Biochemist: The target is a TNase-like domain-containing protein from Bacteroidota.

Target sequence: MQTKANKQILVRPHYEIVKVVDGDGLIVKNIFTNKEEEIRLLGIDAPELKICKKLKNDERELHLPSEFLIELGYRSFNFLKKKAKPKTNITIIQEVKNQQDRFGRTLAYIILPNGKTLNKILIQKGYAKPYNKVYCDELSLYQKLNLKAKRKKKGLYLTTDIF

Starting binder: SEKERRIRHFREIKEYFEREADEAARRGDEASETIATFNASVAANAVQSVRHGKPVQQTFLVPAPKSLDDIVDVWAELAGEQREKVEAAELQ

Predicted starting complex, target first:
């Protein structure tokens, strides 16, 4: 439900991280029910870890070799593993109109115990870029932070201007 | 104590939604008032769950803040308290 003046979000506390799957994906679980859920971090995109349709599209669009893109993907993956350790308590934030992707993964922002948003950290540190194919409430902020990370050569931008 | 801190935390969340409901009522926004009132009851149930040692699992429907940072400290503290409870149980 959403009014003309206010957008709504879903706040789902009482989760913990089970593991990181790739540079923008995690498995989490409710700490009371132990039910697992796959999270795709909303508003961001990280390079792939293996050959797939998206990676081949990225290779053509970015004019970068698949081997290089996969290496970048592992850097994002390893960074996310450092920031999102198993058993870390988190809160899941979802946008009402952006709850799942076409694969059934939960689209979400992840709030860490220190109050920081995991999605935002990845952008700020240069390990993910804004995902421009679908609008989300944080997109404009992520675009601004991405330009700053690129200018400062953070993360992946240390070795490439684009990914 | 841990239990008392958690009860206070959920009570603060309940009061937050009660204020949201009051504000919505004052401006005649019945839909927002209904949602905020429901969320306040969800937080009240969380307080009772903590008091009785029952599992706490709640999903809140909240107005989106201008920045997630504006609401984040409350939710980050809540997440930390849940981990502390789980860790304490594992030590027994």
């Amino acid at each position: 439900m959403q009014t003309k003046a206010n957008k709504q979000i879903l706040v789902r506390p009482h989760y913990e991280i089970v593991k990181v799957v790739d540079g923008d994906g995690l498995i989490v679980k409710n700490i009371f029910t132990n039910k697992e859920e796959e999270i795709r971090l909303l508003g961001i995109d990280a390079p792939e870890l293996k050959i797939c349709k998206k990676l081949k599209n990225d290779e053509r669009e970015l004019h970068l070799p698949s081997e290089f893109l996969i290496e970048l993907g592992y850097r994002s993956f390893n960074f996310l593993k450092k920031k999102a350790k198993p058993k870390t308590n988190i809160t899941i934030i979802q946008e009402v109109k952006n709850q799942q992707d076409r694969f059934g993964r939960t689209l979400a922002y992840i709030i860490l115990p220190n109050g920081k948003t995991l999605n935002k950290i990845l952008i700020q540190k240069g390990y993910a870029k804004p995902y421009n194919k679908v609008y989300c409430d944080e997109l404009s902020l992520y675009q601004k932070l991405n330009l700053k990370a690129k200018r400062k050569k953070k993360g992946l931008y240390l070795t490439t201007d684009i990914f | 104590s841990e239990k008392e801190r958690r009860i206070r935390h959920f009570r603060e969340i309940k009061e937050y939604f009660e204020r949201e409901a009051d504000e919505a009522a004052r401006r005649g926004d019945e839909a927002s008032e209904t949602i905020a009132t429901f969320n306040a009851s969800v937080a009240a149930n969380a307080v009772q769950s903590v008091r009785h040692g029952k599992p706490v699992q709640q999903t809140f429907l909240v107005p989106a803040p201008k920045s997630l940072d504006d609401i984040v400290d409350v939710w980050a503290e809540l997440a930390g308290e849940q981990r502390e409870k789980v860790e304490a149980a594992e030590l027994q």

Structural biologist: All the structures and binding effects here are inferred by computation, not observed.

Biochemist: Is the binder any worse after Q57T?

Structural biologist: No, it is predicted to bind about the same. Q57, in a binder loop, has no lasting hold on the target, and the shorter threonine only grazes target N30 and T33. We keep the starting design.

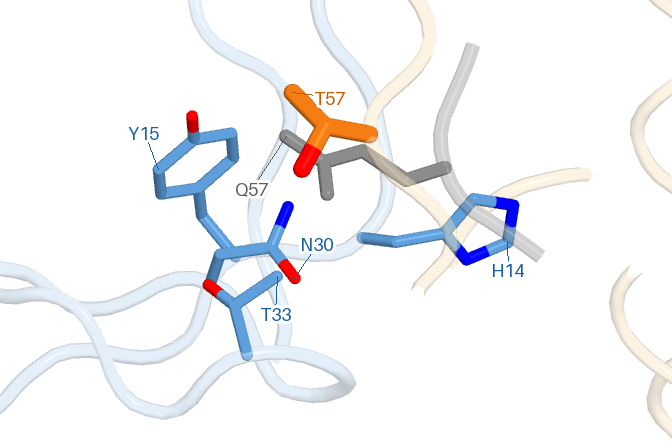
Q57T near target H14, Y15, N30 and T33, with the old side chain gray, the new one orange and target residues blue. The close-ups each come from a single predicted structure, whose polar contacts are dashed; the description keeps to bonds found in a majority of the models.

Biochemist: Does L61V improve binding?

Structural biologist: Yes, in the prediction. Both side chains rest against target Q8 from the binder's strand, and binder A64 now reaches Q8 too. Valine's branched shape suits strands, so it may steady this one. L61V is carried forward.

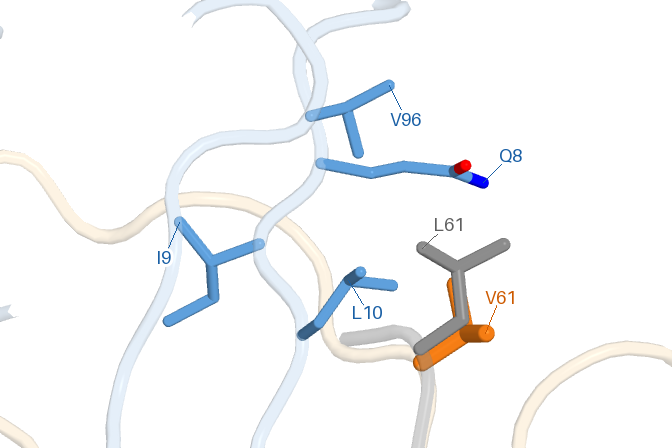
L61V with target Q8, I9, L10 and V96.

Biochemist: Does H9F compromise recognition of the target?

Structural biologist: Yes, predicted recognition suffers. H9, in the binder's first helix, makes no consistent contact. Phenylalanine reaches target H14, but binder F10 loses that same partner, and A64 leaves target Q8. In this pose the new ring may simply displace its neighbor. We drop it.

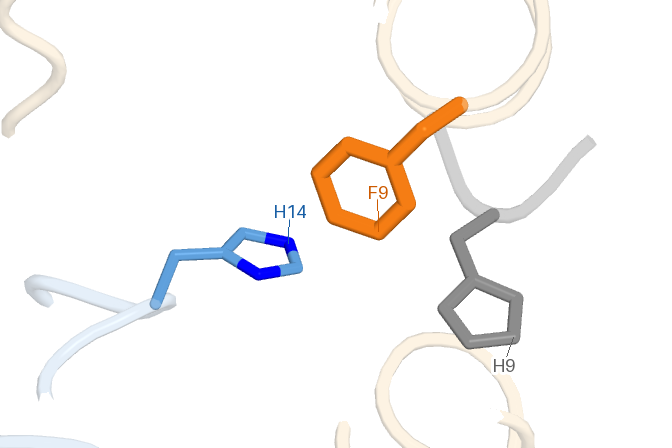
H9F beside target H14.

Biochemist: What would you expect A36Y/L78I to do to binding strength?

Structural biologist: Probably strengthen it. Neither position, in the second and third helices respectively, engages the target before or after, so any effect seems indirect. Binder R6 gains a hydrogen bond to the backbone of target I31, while binder P65 and A79 meet target I9 and N89. I can't separate the mutations, and both stay.

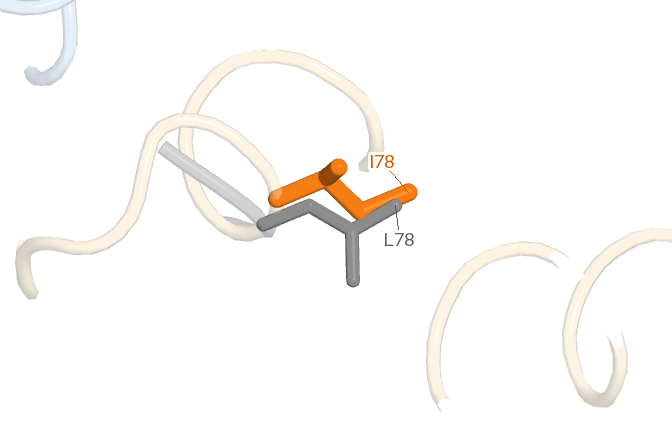
L78I, with no target residue close enough to draw.

Biochemist: Does Q58D give stronger binding than the best design so far?

Structural biologist: Yes, stronger binding is predicted. In the loop before the binder's strand, Q58 hydrogen-bonds to target N30 and lies against F32. Aspartate keeps the N30 bond and trades F32 for contact and a hydrogen bond with H14. A carboxylate is a good partner for histidine, which may outweigh the contacts lost by binder R6 and A79. We keep it.

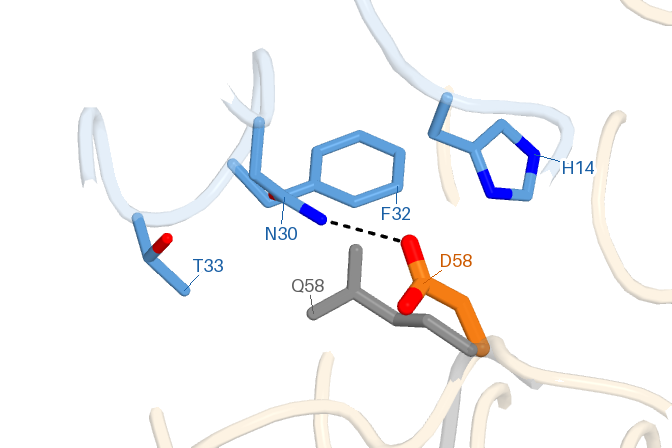
Q58D among target H14, N30, F32 and T33.

Biochemist: Is S67A/A79D a worse binder than the best design so far?

Structural biologist: Yes, it is predicted to be far worse. Binder S67, in a loop, only brushes target E138, and A79, in the third helix, makes a backbone hydrogen bond to target N89. Neither replacement holds a contact. Binder A64, P65 and V72 also lose partners, though I71 gains target I111. Aspartate favors helices much less than alanine, a possible cause, but either mutation could contribute. Both are dropped.

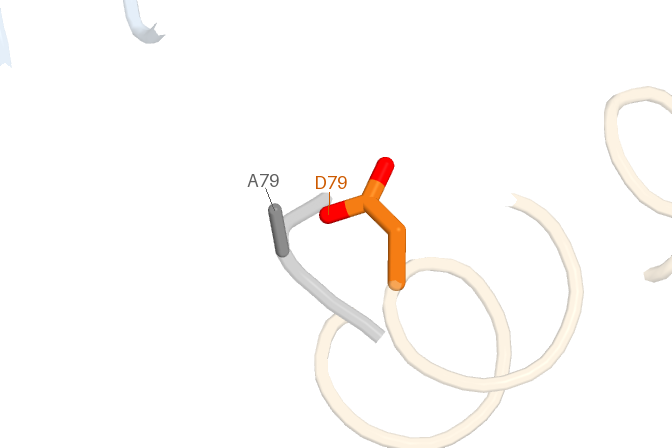
A79D, with the old binder laid onto the new pose and no target residue near enough to show.

Biochemist: Does L68F/E87D improve binding?

Structural biologist: No, it makes predicted binding worse. Binder L68 sits in a loop against target Y109 and E138, and phenylalanine keeps both and adds I93. Position 87, in the third helix, stays clear of the target. The contacts don't explain the decline, and we keep neither mutation.

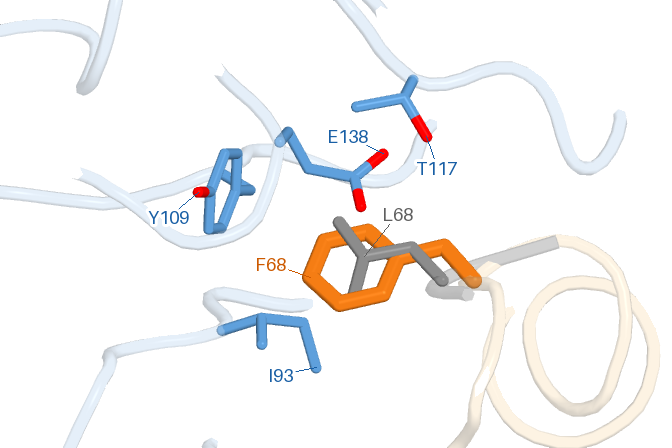
L68F with target I93, Y109, T117 and E138.

Biochemist: Does V62L/L68I compromise recognition?

Structural biologist: No, it looks unaffected in the model. Leucine at binder position 62 preserves the strand's backbone hydrogen bond to target I9 and its packing with I9 and V11. I68 retains target Y109 and E138 and adds I111, while binder V61 loses target L10. These similar hydrophobic side chains seem to do much the same job, and the best design so far stands.

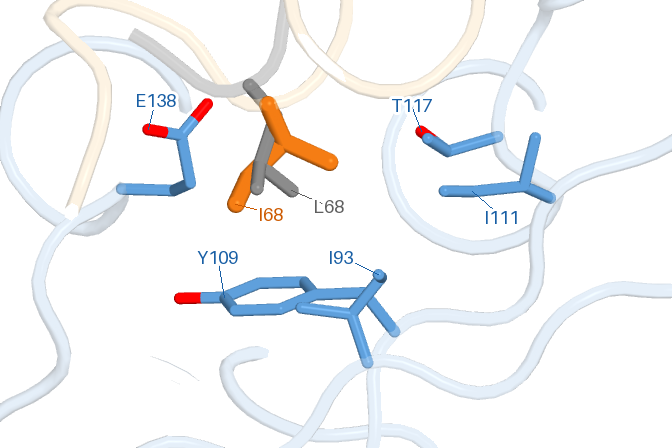
L68I with target I93, Y109, I111, T117 and E138.

Biochemist: What effect, if any, do you expect from W75F/G80D?

Structural biologist: Probably weaker binding. From the binder's third helix, W75 covers target V11, P13 and T91, with a backbone hydrogen bond to T91. The smaller phenylalanine keeps only V11 and P13, and binder A64 and A76 lose contacts too. Position 80 touches the target in neither form. Losing T91 may matter, but the aspartate could also be responsible. The pair is discarded.

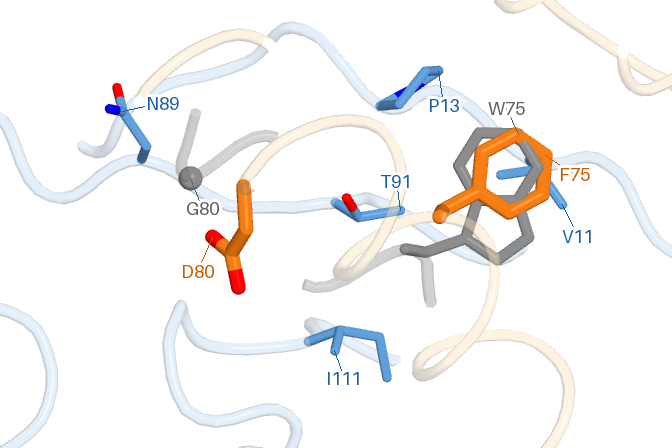
W75F and G80D, with target V11, P13, N89, T91 and I111.

Biochemist: Does F60G bring about stronger binding?

Structural biologist: No, predicted binding weakens sharply, and the binder can no longer be placed reliably on the target. Binder F60 pairs its backbone with target V11 and lays its ring against P13. Glycine removes the ring and makes the backbone more flexible, which probably undermines the strand pairing. F60 stays.

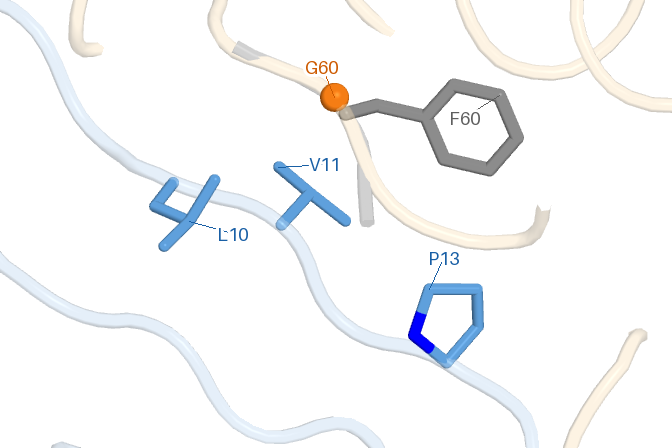
F60G with target L10, V11 and P13.

Biochemist: Is the binder worse after N39Y/K66E?

Structural biologist: No, it is predicted to bind far better. N39, in the second helix, has no regular partner. Tyrosine lies against target P13 and H14, makes a backbone hydrogen bond with H14, and hydrogen-bonds to the I90 and T91 backbone and the T91 side chain. In the binder's loop, K66 is free of the target and E66 just skims target K4.

The binder also settles differently. Its H9 and F10 leave target H14 and its R6 leaves F32, while H9 now bonds to the backbone of target I31 and F32, and binder I13 meets I31. Tyrosine's ring and hydroxyl offer a plausible explanation, but it isn't tested alone. Both mutations are kept.

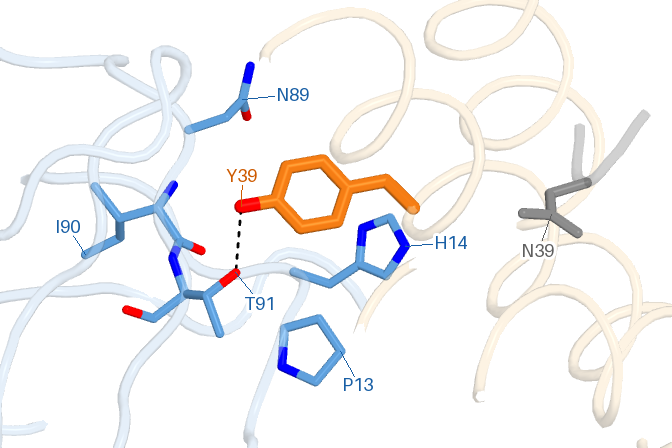
N39Y with target P13, H14, N89, I90 and T91, the old binder laid onto the new pose.

Biochemist: Does F60Y improve binding?

Structural biologist: No, the prediction is worse. Tyrosine preserves the backbone bond to target V11 and the contact with P13. Binder I35 gains target N114, but binder Y39 no longer rests against target H14. The added hydroxyl may fit poorly in this nonpolar spot, so we retain phenylalanine.

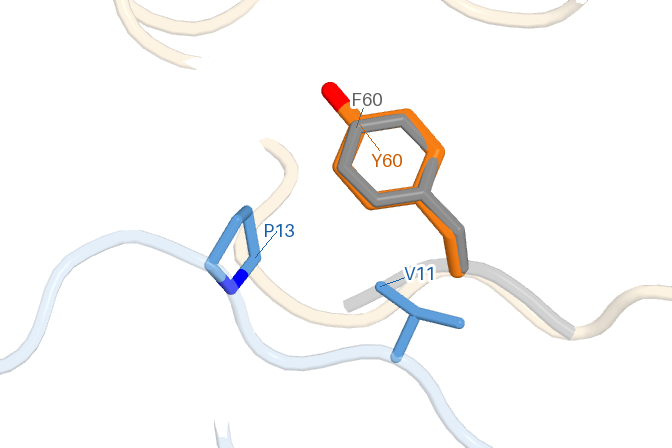
F60Y beside target V11 and P13.

Biochemist: Does Y16H/V62R compromise recognition?

Structural biologist: No, predicted recognition is about unchanged. Either residue at position 16, in the first helix, only brushes target N89. Binder R62 gives up valine's packing with target I9 but keeps the backbone hydrogen bond, and binder V61 loses target L10. Together with the leucine variant, this suggests that the backbone matters more than the side chain at 62. Neither mutation is adopted.

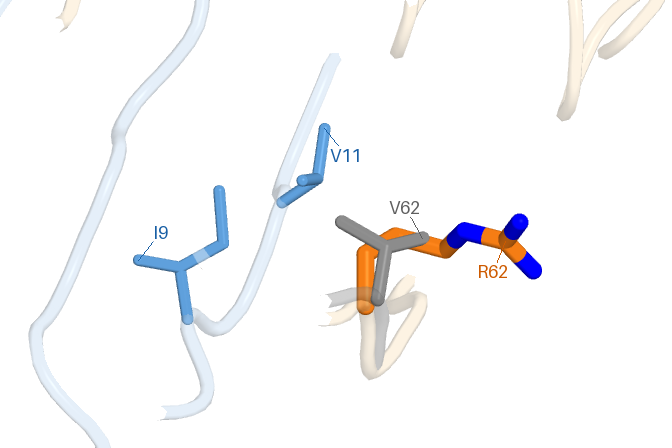
V62R beside target I9 and V11.

Biochemist: What should D58K/E66A do to binding strength?

Structural biologist: Probably weaken it greatly. Binder D58 now lies against target F32, whereas lysine only skims V11, R12 and P13. A66 loses the faint contact with target K4. The binder moves, its H9 loses the backbone bonds to target I31 and F32, and its F10 leaves F32, though its R83 gains target N89. Removing acidic groups and adding a positive charge near target R12 may be unfavorable, but I can't divide the blame. We drop both.

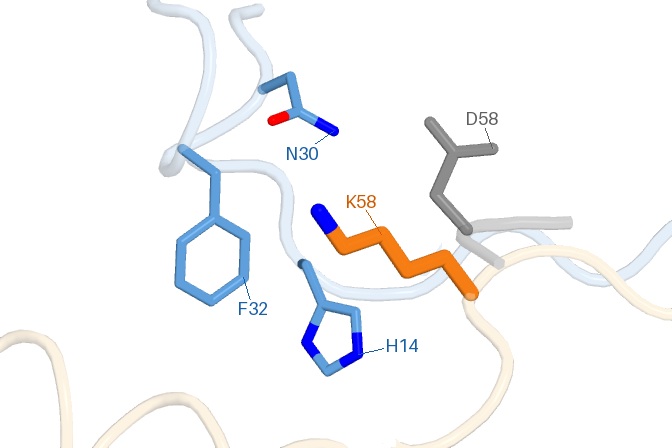
D58K with target H14, N30 and F32.

Biochemist: Does H9F/W75F give stronger binding than the best design so far?

Structural biologist: Yes, the model favors it. Binder F9 exchanges histidine's backbone bonds for packing against target F32. In the current pose W75 contacts target T91 and I111, and F75 keeps both and adds V11 and I93. Binder I71 also gains I111, while binder I13 and A46 lose contacts.

Each mutation appears in an earlier variant that fares worse. The pose has since changed, which may give these rings more suitable hydrophobic surroundings, although neither can be credited alone. Both are carried forward.

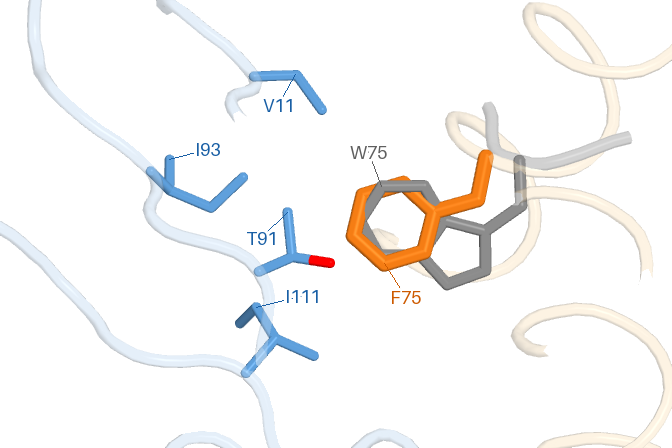
W75F with target V11, T91, I93 and I111.

Biochemist: Is the binder worse after D69G?

Structural biologist: No, it is expected to bind about the same. Glycine removes the salt bridge from this binder loop to target K120 and puts nothing in its place. That charge pair seems to contribute little, perhaps because water competes for it. With no gain, D69 stays.

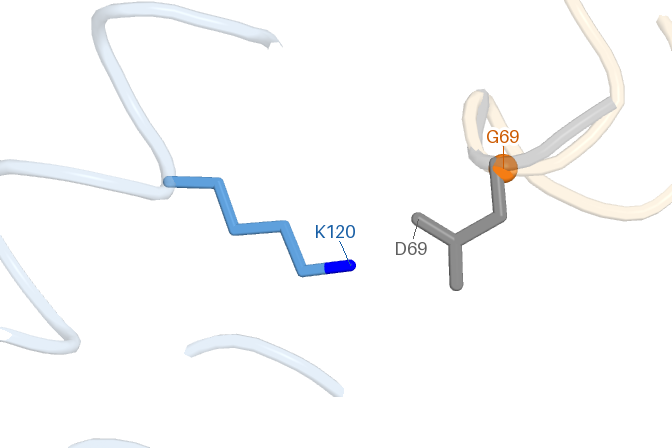
D69G near target K120.

Biochemist: Which design is best overall?

Structural biologist: The one carrying H9F/A36Y/N39Y/Q58D/L61V/K66E/W75F/L78I. It is predicted to bind far better than the start, with a confidently modelled interface.

Final binder: SEKERRIRFFREIKEYFEREADEAARRGDEASETIYTFYASVAANAVQSVRHGKPVQDTFVVPAPESLDDIVDVFAEIAGEQREKVEAAELQ

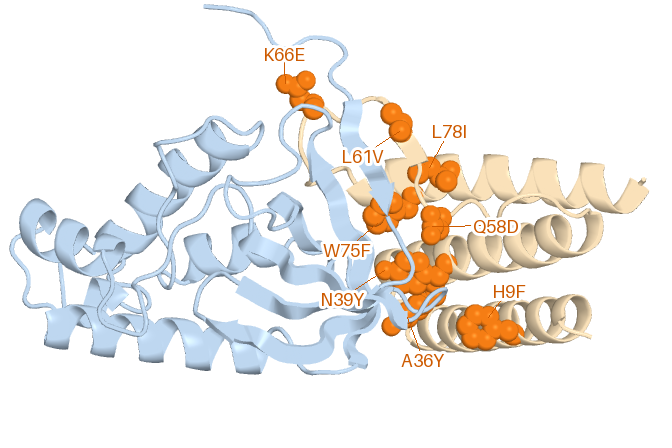
The whole final complex, with the target pale blue, the binder pale orange and side chains that differ from the start as orange spheres.

Biochemist: What does this target want from a binder?

Structural biologist: The predictions favor a backbone that pairs with target K7, I9 and V11 through binder positions 64, 62 and 60. Phenylalanine is preferred at 60, against target P13, and valine at 61, while 62 is more tolerant.

Around that strand, they favor mostly hydrophobic side chains. Binder F9, F10, I13 and V42 gather around target F32, and binder I71 and F75 cover target I93 and I111. Binder Y36 and I78 end up against target P113 and V11, respectively. Leucine or isoleucine suits position 68, by target Y109. The design with the largest step forward has tyrosine at 39, combining packing on target P13 and H14 with hydrogen bonds around T91. Aspartate is favored at 58, while the salt bridge from 69 appears dispensable.

They argue against glycine or tyrosine at 60 and, less certainly because the mutations come in pairs, against lysine at 58, phenylalanine at 68 and aspartate at 79 or 80. The value of phenylalanine at 9 and 75 appears to depend on the pose and the rest of the binder.